The binding site on this bacterial UVR domain-containing protein posed a problem of mixed chemistry. Its helices displayed leucines and isoleucines among arginines and acidic residues, so a binder had to cover a greasy surface while accommodating charges of both signs.

Target sequence: MESAIVDLREALRERLAIIHNEDSRRDEVKHIARLRAVSEKIDSLQAALPQPIDPRLKHYLERKSYDKALEYLEANCSGAL

Starting minibinder, 68 residues: SREELTEEELSIIEQLFKILGGIDAIDQAFDYIKRIAKSKEEEEKLKKNFKRKFKDKIEKAIRDDLNN

Backbone model:
């Protein structure tokens, strides 16, 4: 069982990978569906975060500053294997 | 070369803003326009159309990014 924090970091990595995947962008319908799915996953994981949430992370997630959220998690939550 | 995005193309860009928000939506919209344009001239005309049609959303995205 993985923590919500680890799952959130992986979902943010997945989002960034989809955004930069040029092959994915060739099929706009599927690309948008992938972005929607990962965005909904991030929303669910954010809602499942254990309280209290670090105010910096909370701020980044509320603003949808996902690049900064990922940077924060990679610097501060390196429990991934 | 055409100067306006179709309704289908506008709908795709609206979805990008809804899903991504912020600067990422702008970047993905520019990439999308680059792929659908048949020439560099058409690309520039469609980008102008995009900037006009989504001016408020673009300004909000830039403002939000500056406040992060």
């Amino acid at each position: 069982m993985e923590s919500a924090i680890v799952d959130l970091r992986e979902a943010l990595r997945e989002r960034l990978a989809i955004i930069h995947n040029e092959d994915s962008r060739r099929d706009e319908v599927k690309h948008i569906a992938r972005l929607r799915a990962v965005s909904e996953k991030i929303d669910s994981l954010q809602a499942a975060l254990p309280q209290p949430i670090d105010p910096r992370l909370k701020h980044y997630l509320e603003r949808k500053s996902y690049d900064k959220a990922l940077e924060y998690l990679e610097a501060n939550c390196s429990g991934a294997l | 070369s055409r100067e306006e995005l179709t309704e289908e193309e506008l709908s795709i860009i609206e979805q990008l803003f809804k899903i991504l928000g912020g600067i990422d939506a702008i970047d993905q919209a520019f990439d999308y326009i680059k792929r659908i344009a048949k020439s560099k001239e058409e690309e520039e005309k469609l980008k102008k159309n995009f900037k006009r049609k989504f001016k408020d959303k673009i300004e909000k995205a830039i403002r939000d990014d500056l406040n992060n």

All structures and binding outcomes here were computed, and none was measured. Each step mutated the best design so far and was compared with it.

## Step 1: Leu20→Tyr

Leu20, in the binder's first helix, rested against target Leu35. Here is what Leu20→Tyr did: it sharply lowered predicted affinity. No reliable binding arrangement emerged, perhaps because the ring was too bulky.

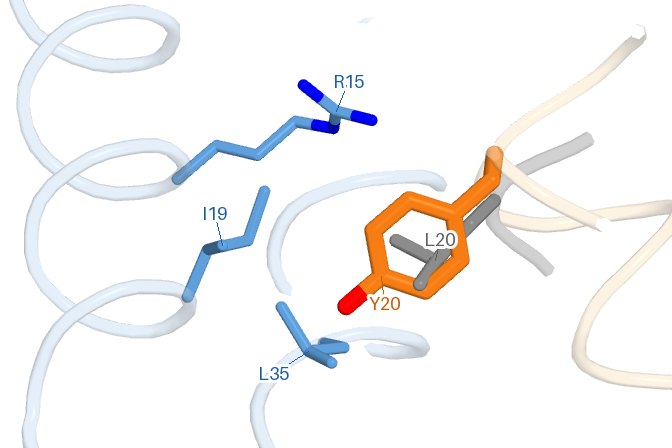
Leu20→Tyr, with the old side chain gray, the new one orange, and target Arg15, Ile19 and Leu35 blue. Only one of the repeated predictions is pictured each time, with dashes for its possible hydrogen bonds; the text counts only contacts that most of the models share.

## Step 2: Leu20→Phe and Asn68→Ser

Leu20→Phe came paired with Asn68→Ser at the binder's tail, where asparagine hydrogen-bonded to target Ser65 and Lys68. The pair weakened modelled binding. The binder could not be placed with confidence, and neither mutation could be blamed alone.

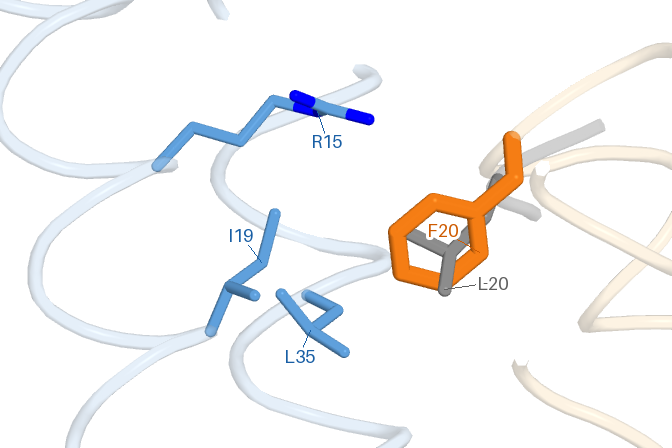
Leu20→Phe beside target Arg15, Ile19 and Leu35.

## Step 3: Leu20→Glu

Leu20→Glu put a charge where leucine touched target Leu35. On this prediction, it would make binding weaker. Glu20 formed a salt bridge with target Arg15, but binder Gln28 lost its hydrogen bond to the target backbone. The ion pair apparently could not replace the nonpolar contact.

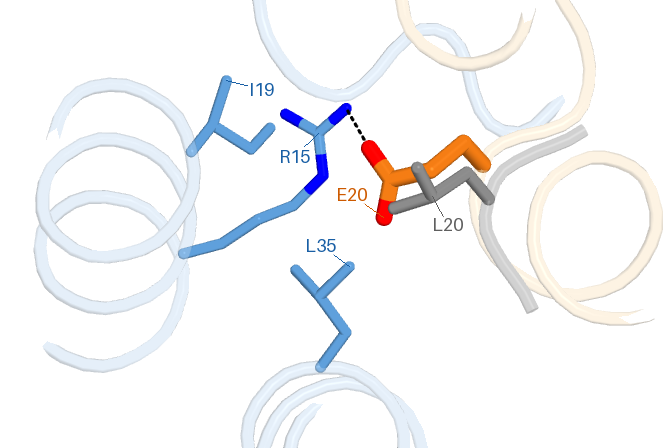
Leu20→Glu beside target Arg15, Ile19 and Leu35.

## Step 4: Asp64→Gln

Asp64→Gln neutralized a third-helix residue that formed a salt bridge with target Arg63. Predicted affinity stayed about the same, so the starting design remained the best so far. Gln64 only grazed that arginine, suggesting the bridge was worth little.

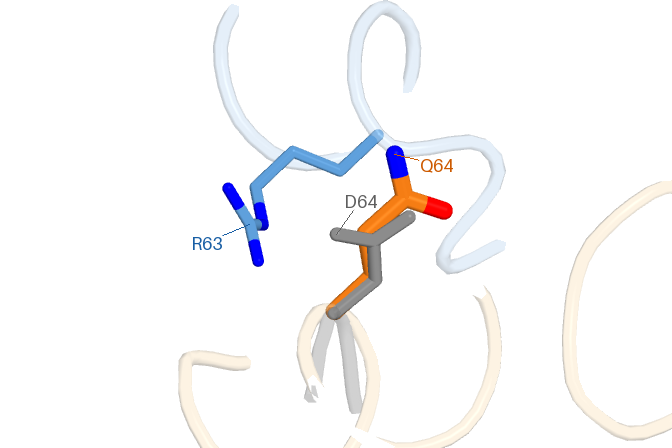
Asp64→Gln beside target Arg63.

## Step 5: Asp24→His

Asp24, in the binder's second helix, paired with target Arg15 and touched target Ile19, but also lay near the target's negative Asp67. Asp24→His greatly strengthened predicted binding and was carried forward.

His24 kept the Ile19 contact and hydrogen-bonded to Asp67, while the backbone of binder Leu20 gained a hydrogen bond to Arg15. Turning a repulsion between acids into a hydrogen bond probably outweighed the lost salt bridge.

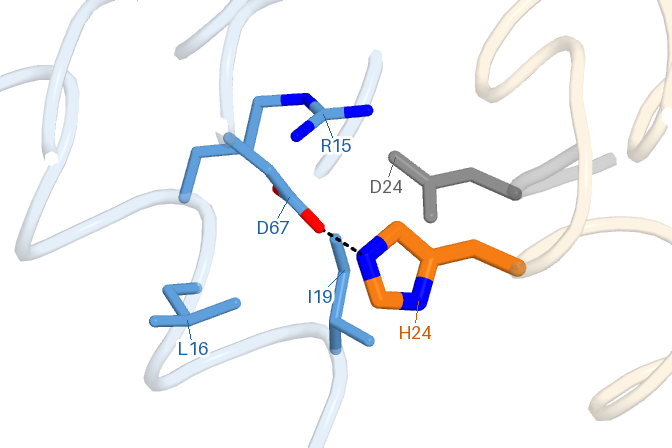
Asp24→His among target Arg15, Leu16, Ile19 and Asp67.

## Step 6: Tyr32→Phe

Tyr32→Phe removed the hydroxyl from a second-helix ring lying against target Glu28. On this prediction, binding would be weaker, so tyrosine stayed. Phe32 still touched Glu28, while binder Leu16 lost contact with target Ile32. The hydroxyl may have suited these polar surroundings, though the contacts gave no clear explanation.

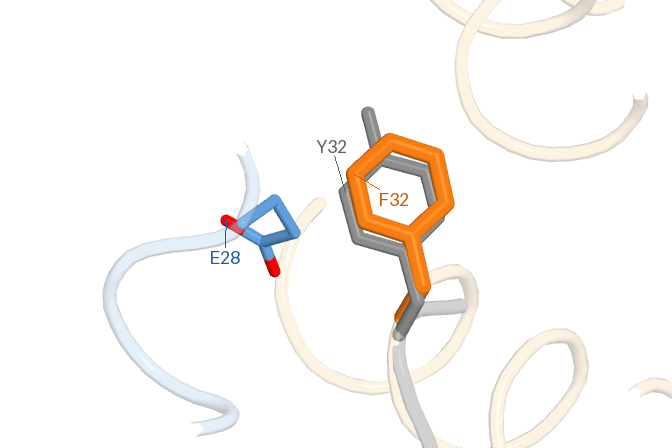
Tyr32→Phe beside target Glu28.

## Step 7: Gly21→Pro

Gly21, in the loop joining the binder's first two helices, had no lasting target contact. Gly21→Pro lowered computed affinity steeply and left the complex's geometry uncertain. Glycine allows backbone angles that proline forbids, and this turn may have needed them.

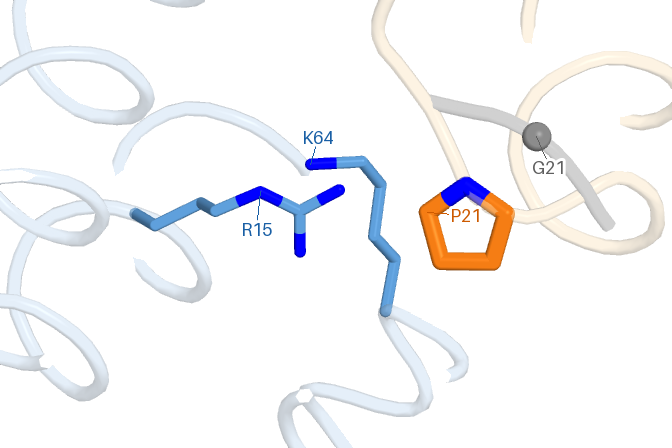
Gly21→Pro with target Arg15 and Lys64.

## Step 8: Leu16→Tyr and Lys18→Glu

In the binder's first helix, Leu16 touched target Ile32, while Lys18 had no regular partner. Together, Leu16→Tyr and Lys18→Glu strengthened predicted binding, and both were kept.

Tyr16 spread across target His31, Ile32 and Leu35, and Glu18 formed a salt bridge with target Arg36. Broader packing, better charge matching or both could have been responsible.

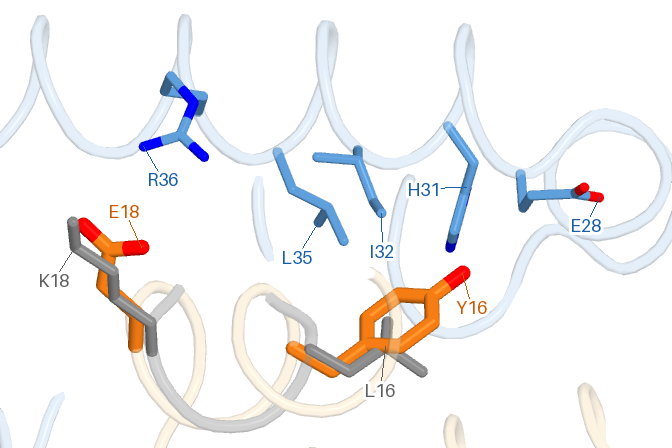
Leu16→Tyr and Lys18→Glu with target Glu28, His31, Ile32, Leu35 and Arg36.

## Step 9: Arg35→Glu

Arg35, in the binder's second helix, lay against target Arg25 and hydrogen-bonded to its backbone. On this prediction, Arg35→Glu would make binding far weaker, and it was dropped. Glu35 held no steady contact. Glutamate cannot donate that hydrogen bond, and nearby target Glu28 probably repelled it.

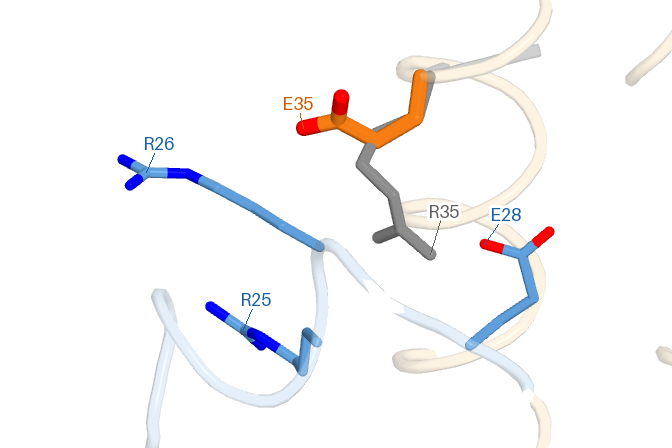
Arg35→Glu with target Arg25, Arg26 and Glu28.

## Step 10: Asp27→Glu

Asp27→Glu lengthened a second-helix acid that had no persistent target contact in the best design so far. Modelled affinity was essentially unchanged, and aspartate stayed. Glutamate found no stable partner either, so the extra reach seemed to offer nothing.

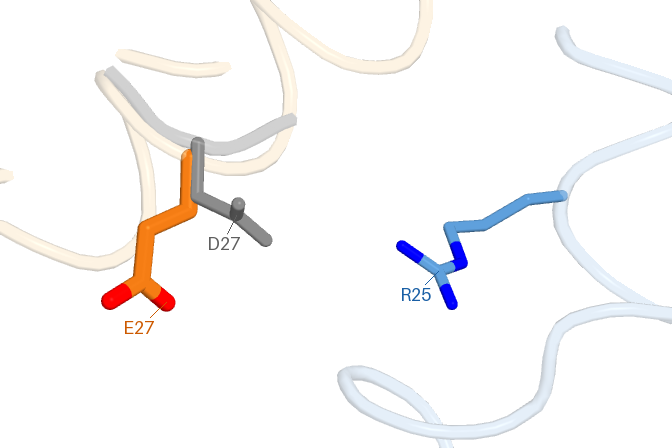
Asp27→Glu with target Arg25.

## Step 11: Leu20→Phe

Binder Leu20 now touched both Ile19 and Leu35 of the target. Alone, Leu20→Phe greatly weakened predicted binding and was discarded. The ring kept both contacts and added target Arg15, but binder Tyr16 lost its packing against target His31 and Leu35, and binder His24 left Ile19. The extra bulk appeared to dislodge its neighbours.

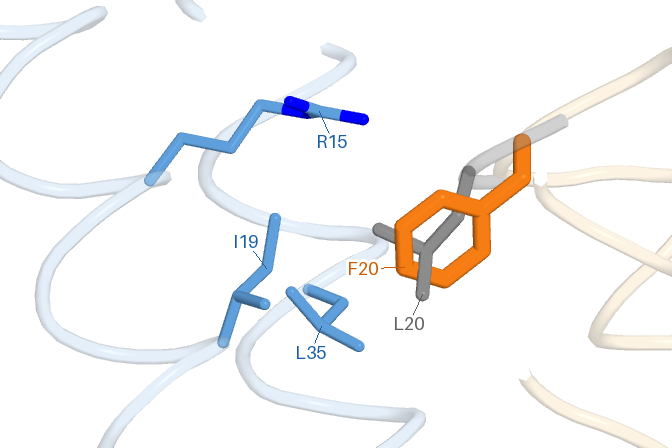
Leu20→Phe among target Arg15, Ile19 and Leu35.

## Step 12: Asp64→Gln

Binder Asp64 still formed its salt bridge with target Arg63 when Asp64→Gln recurred. On this prediction, binding would be little different, and the mutation was not kept. Gln64 made no lasting contact, again suggesting a dispensable bridge.

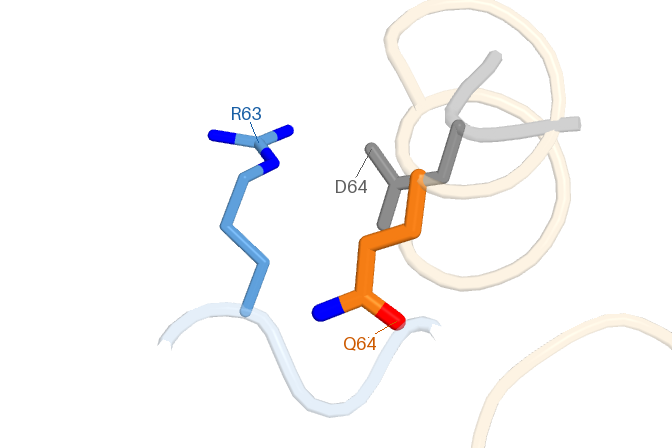
Asp64→Gln with target Arg63.

## Step 13: Tyr32→Thr and Arg35→Gln

Tyr32→Thr and Arg35→Gln shortened side chains that touched target Glu28 and Arg25, respectively. The pair left predicted affinity roughly level and was not adopted.

Gln35 merely brushed the target, but Thr32 and binder Tyr16 both gained hydrogen bonds to Glu28. These may have offset the lost arginine contacts, or a neutral residue at position 35 may simply have cost little.

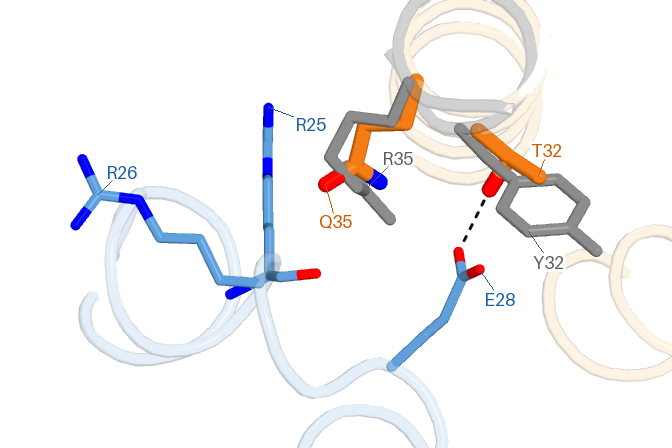
Tyr32→Thr and Arg35→Gln with target Arg25, Arg26 and Glu28.

## Step 14: Gln28→Tyr

Gln28, in the binder's second helix, touched target Arg25 and hydrogen-bonded to the target's His31 and Ile19 backbone. Gln28→Tyr severely weakened modelled binding and was rejected. Tyrosine kept both bonds and added packing, but binder Tyr16 lost His31, and binder Gln15 lost target Ile32 and Arg36. Fitting the ring probably disturbed the first helix's contacts.

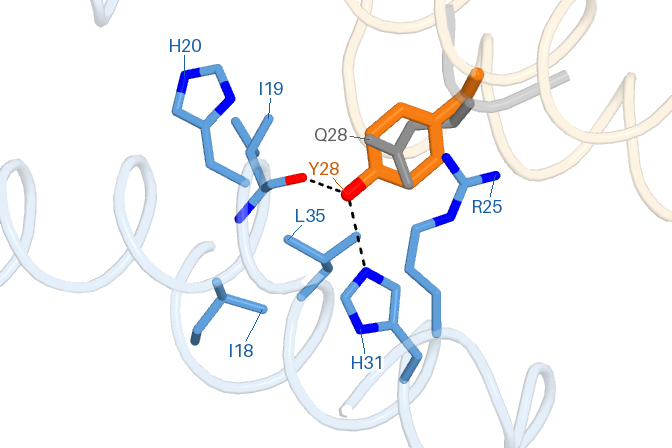
Gln28→Tyr among target Ile19, Arg25, His31 and their neighbours.

## Step 15: Ile19→Val

The binder's own Ile19, in its first helix, nestled against target Ile32, Leu35 and Arg36. On this prediction, Ile19→Val would make binding stronger, and it was carried forward. Valine preserved all three contacts, and a backbone hydrogen bond to target Ser39 appeared. Having one carbon fewer may have let the helix settle closer.

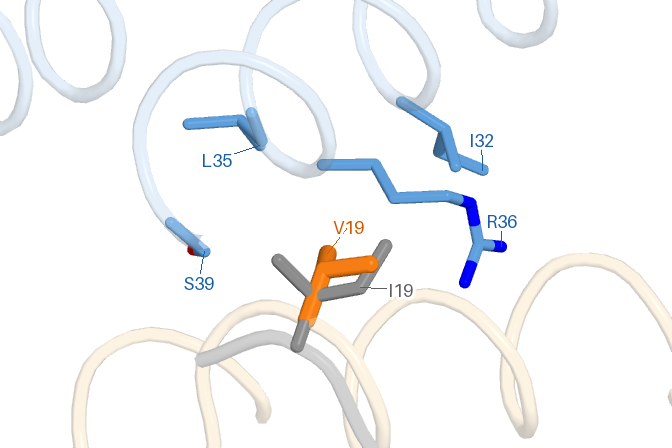
Ile19→Val among target Ile32, Leu35, Arg36 and Ser39.

## Step 16: Gln28→Tyr

With valine in place, binder Gln28 still linked target Ile19, Arg25 and His31. Here Gln28→Tyr lowered predicted affinity sharply, so glutamine stayed. The ring kept those partners, but binder Tyr16 again lost His31, and binder Ile12 lost target Glu28 and Ile32, which again suggested crowding.

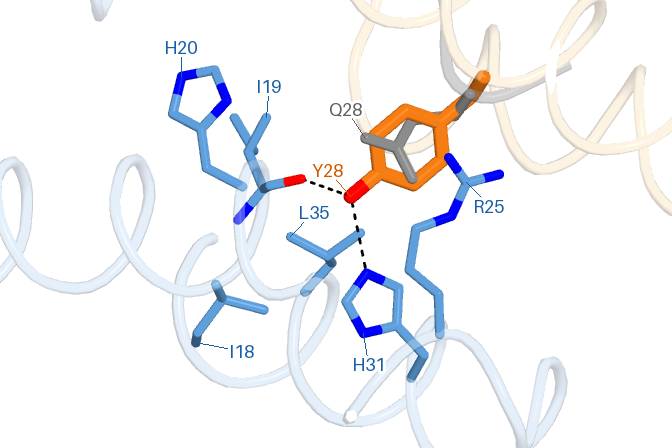
Gln28→Tyr with target residues including Ile19, Arg25 and His31.

## Step 17: Gln28→Arg and Asp64→Leu

Gln28→Arg replaced the same glutamine, and Asp64→Leu replaced an acid that now only skimmed target Arg63. The pair greatly weakened computed binding and was dropped.

Arg28 kept the bond to the target's Ile19 backbone, but lost the one to target His31 and brought positive charge beside target Arg25. Leu64 hardly met the target. The arginine was therefore the likelier cause, although it was never tested alone.

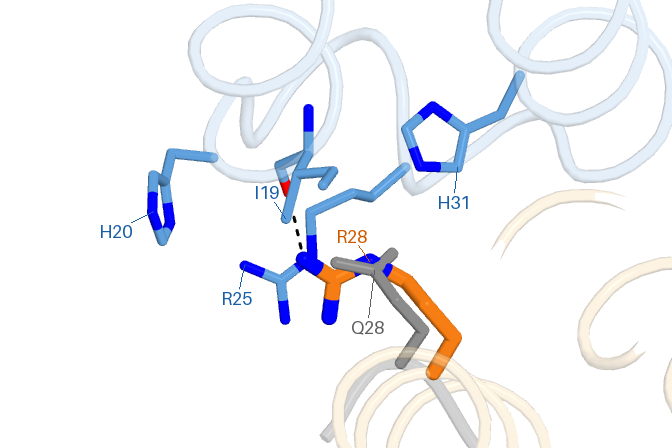
Gln28→Arg among target Ile19, His20, Arg25 and His31.

## What the predictions favored

The best design overall came from step 15 and carried Leu16→Tyr, Lys18→Glu, Ile19→Val and Asp24→His. It was predicted to bind far better than the start, with a confidently modelled interface.

Final sequence: SREELTEEELSIIEQYFEVLGGIHAIDQAFDYIKRIAKSKEEEEKLKKNFKRKFKDKIEKAIRDDLNN

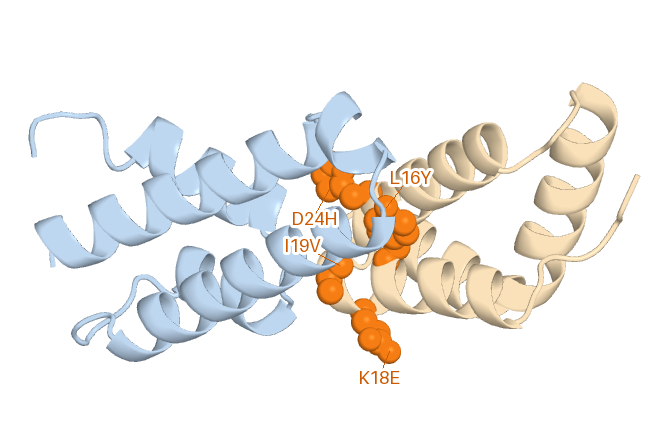
The final complex, with the target pale blue, the binder pale orange and side chains that differ from the start as orange spheres.

On the binder's first helix, the predictions favored closely fitted packing over target Ile19, His31, Ile32 and Leu35. That meant a small branched valine at position 19, leucine at 20 and tyrosine at 16 (tested only alongside Glu18), supported by binder Ile12 and Gln15.

On the second helix, they favored matched polar groups: histidine at 24 facing target Asp67, and a slim, neutral glutamine at 28 bonding to the target's His31 and Ile19 backbone. Binder Asp31, Tyr32 and Arg35 engaged target Arg25 and Glu28, although threonine at 32 with glutamine at 35 served about equally. The single mutations at binder positions 27 and 64 mattered little.

The predictions disfavored rings or an acid at binder position 20, proline at 21, phenylalanine at 32, an acid at 35, and a bulky ring or probably a positive charge at 28. Added contacts tended to help only when the neighbouring side chains kept their packing.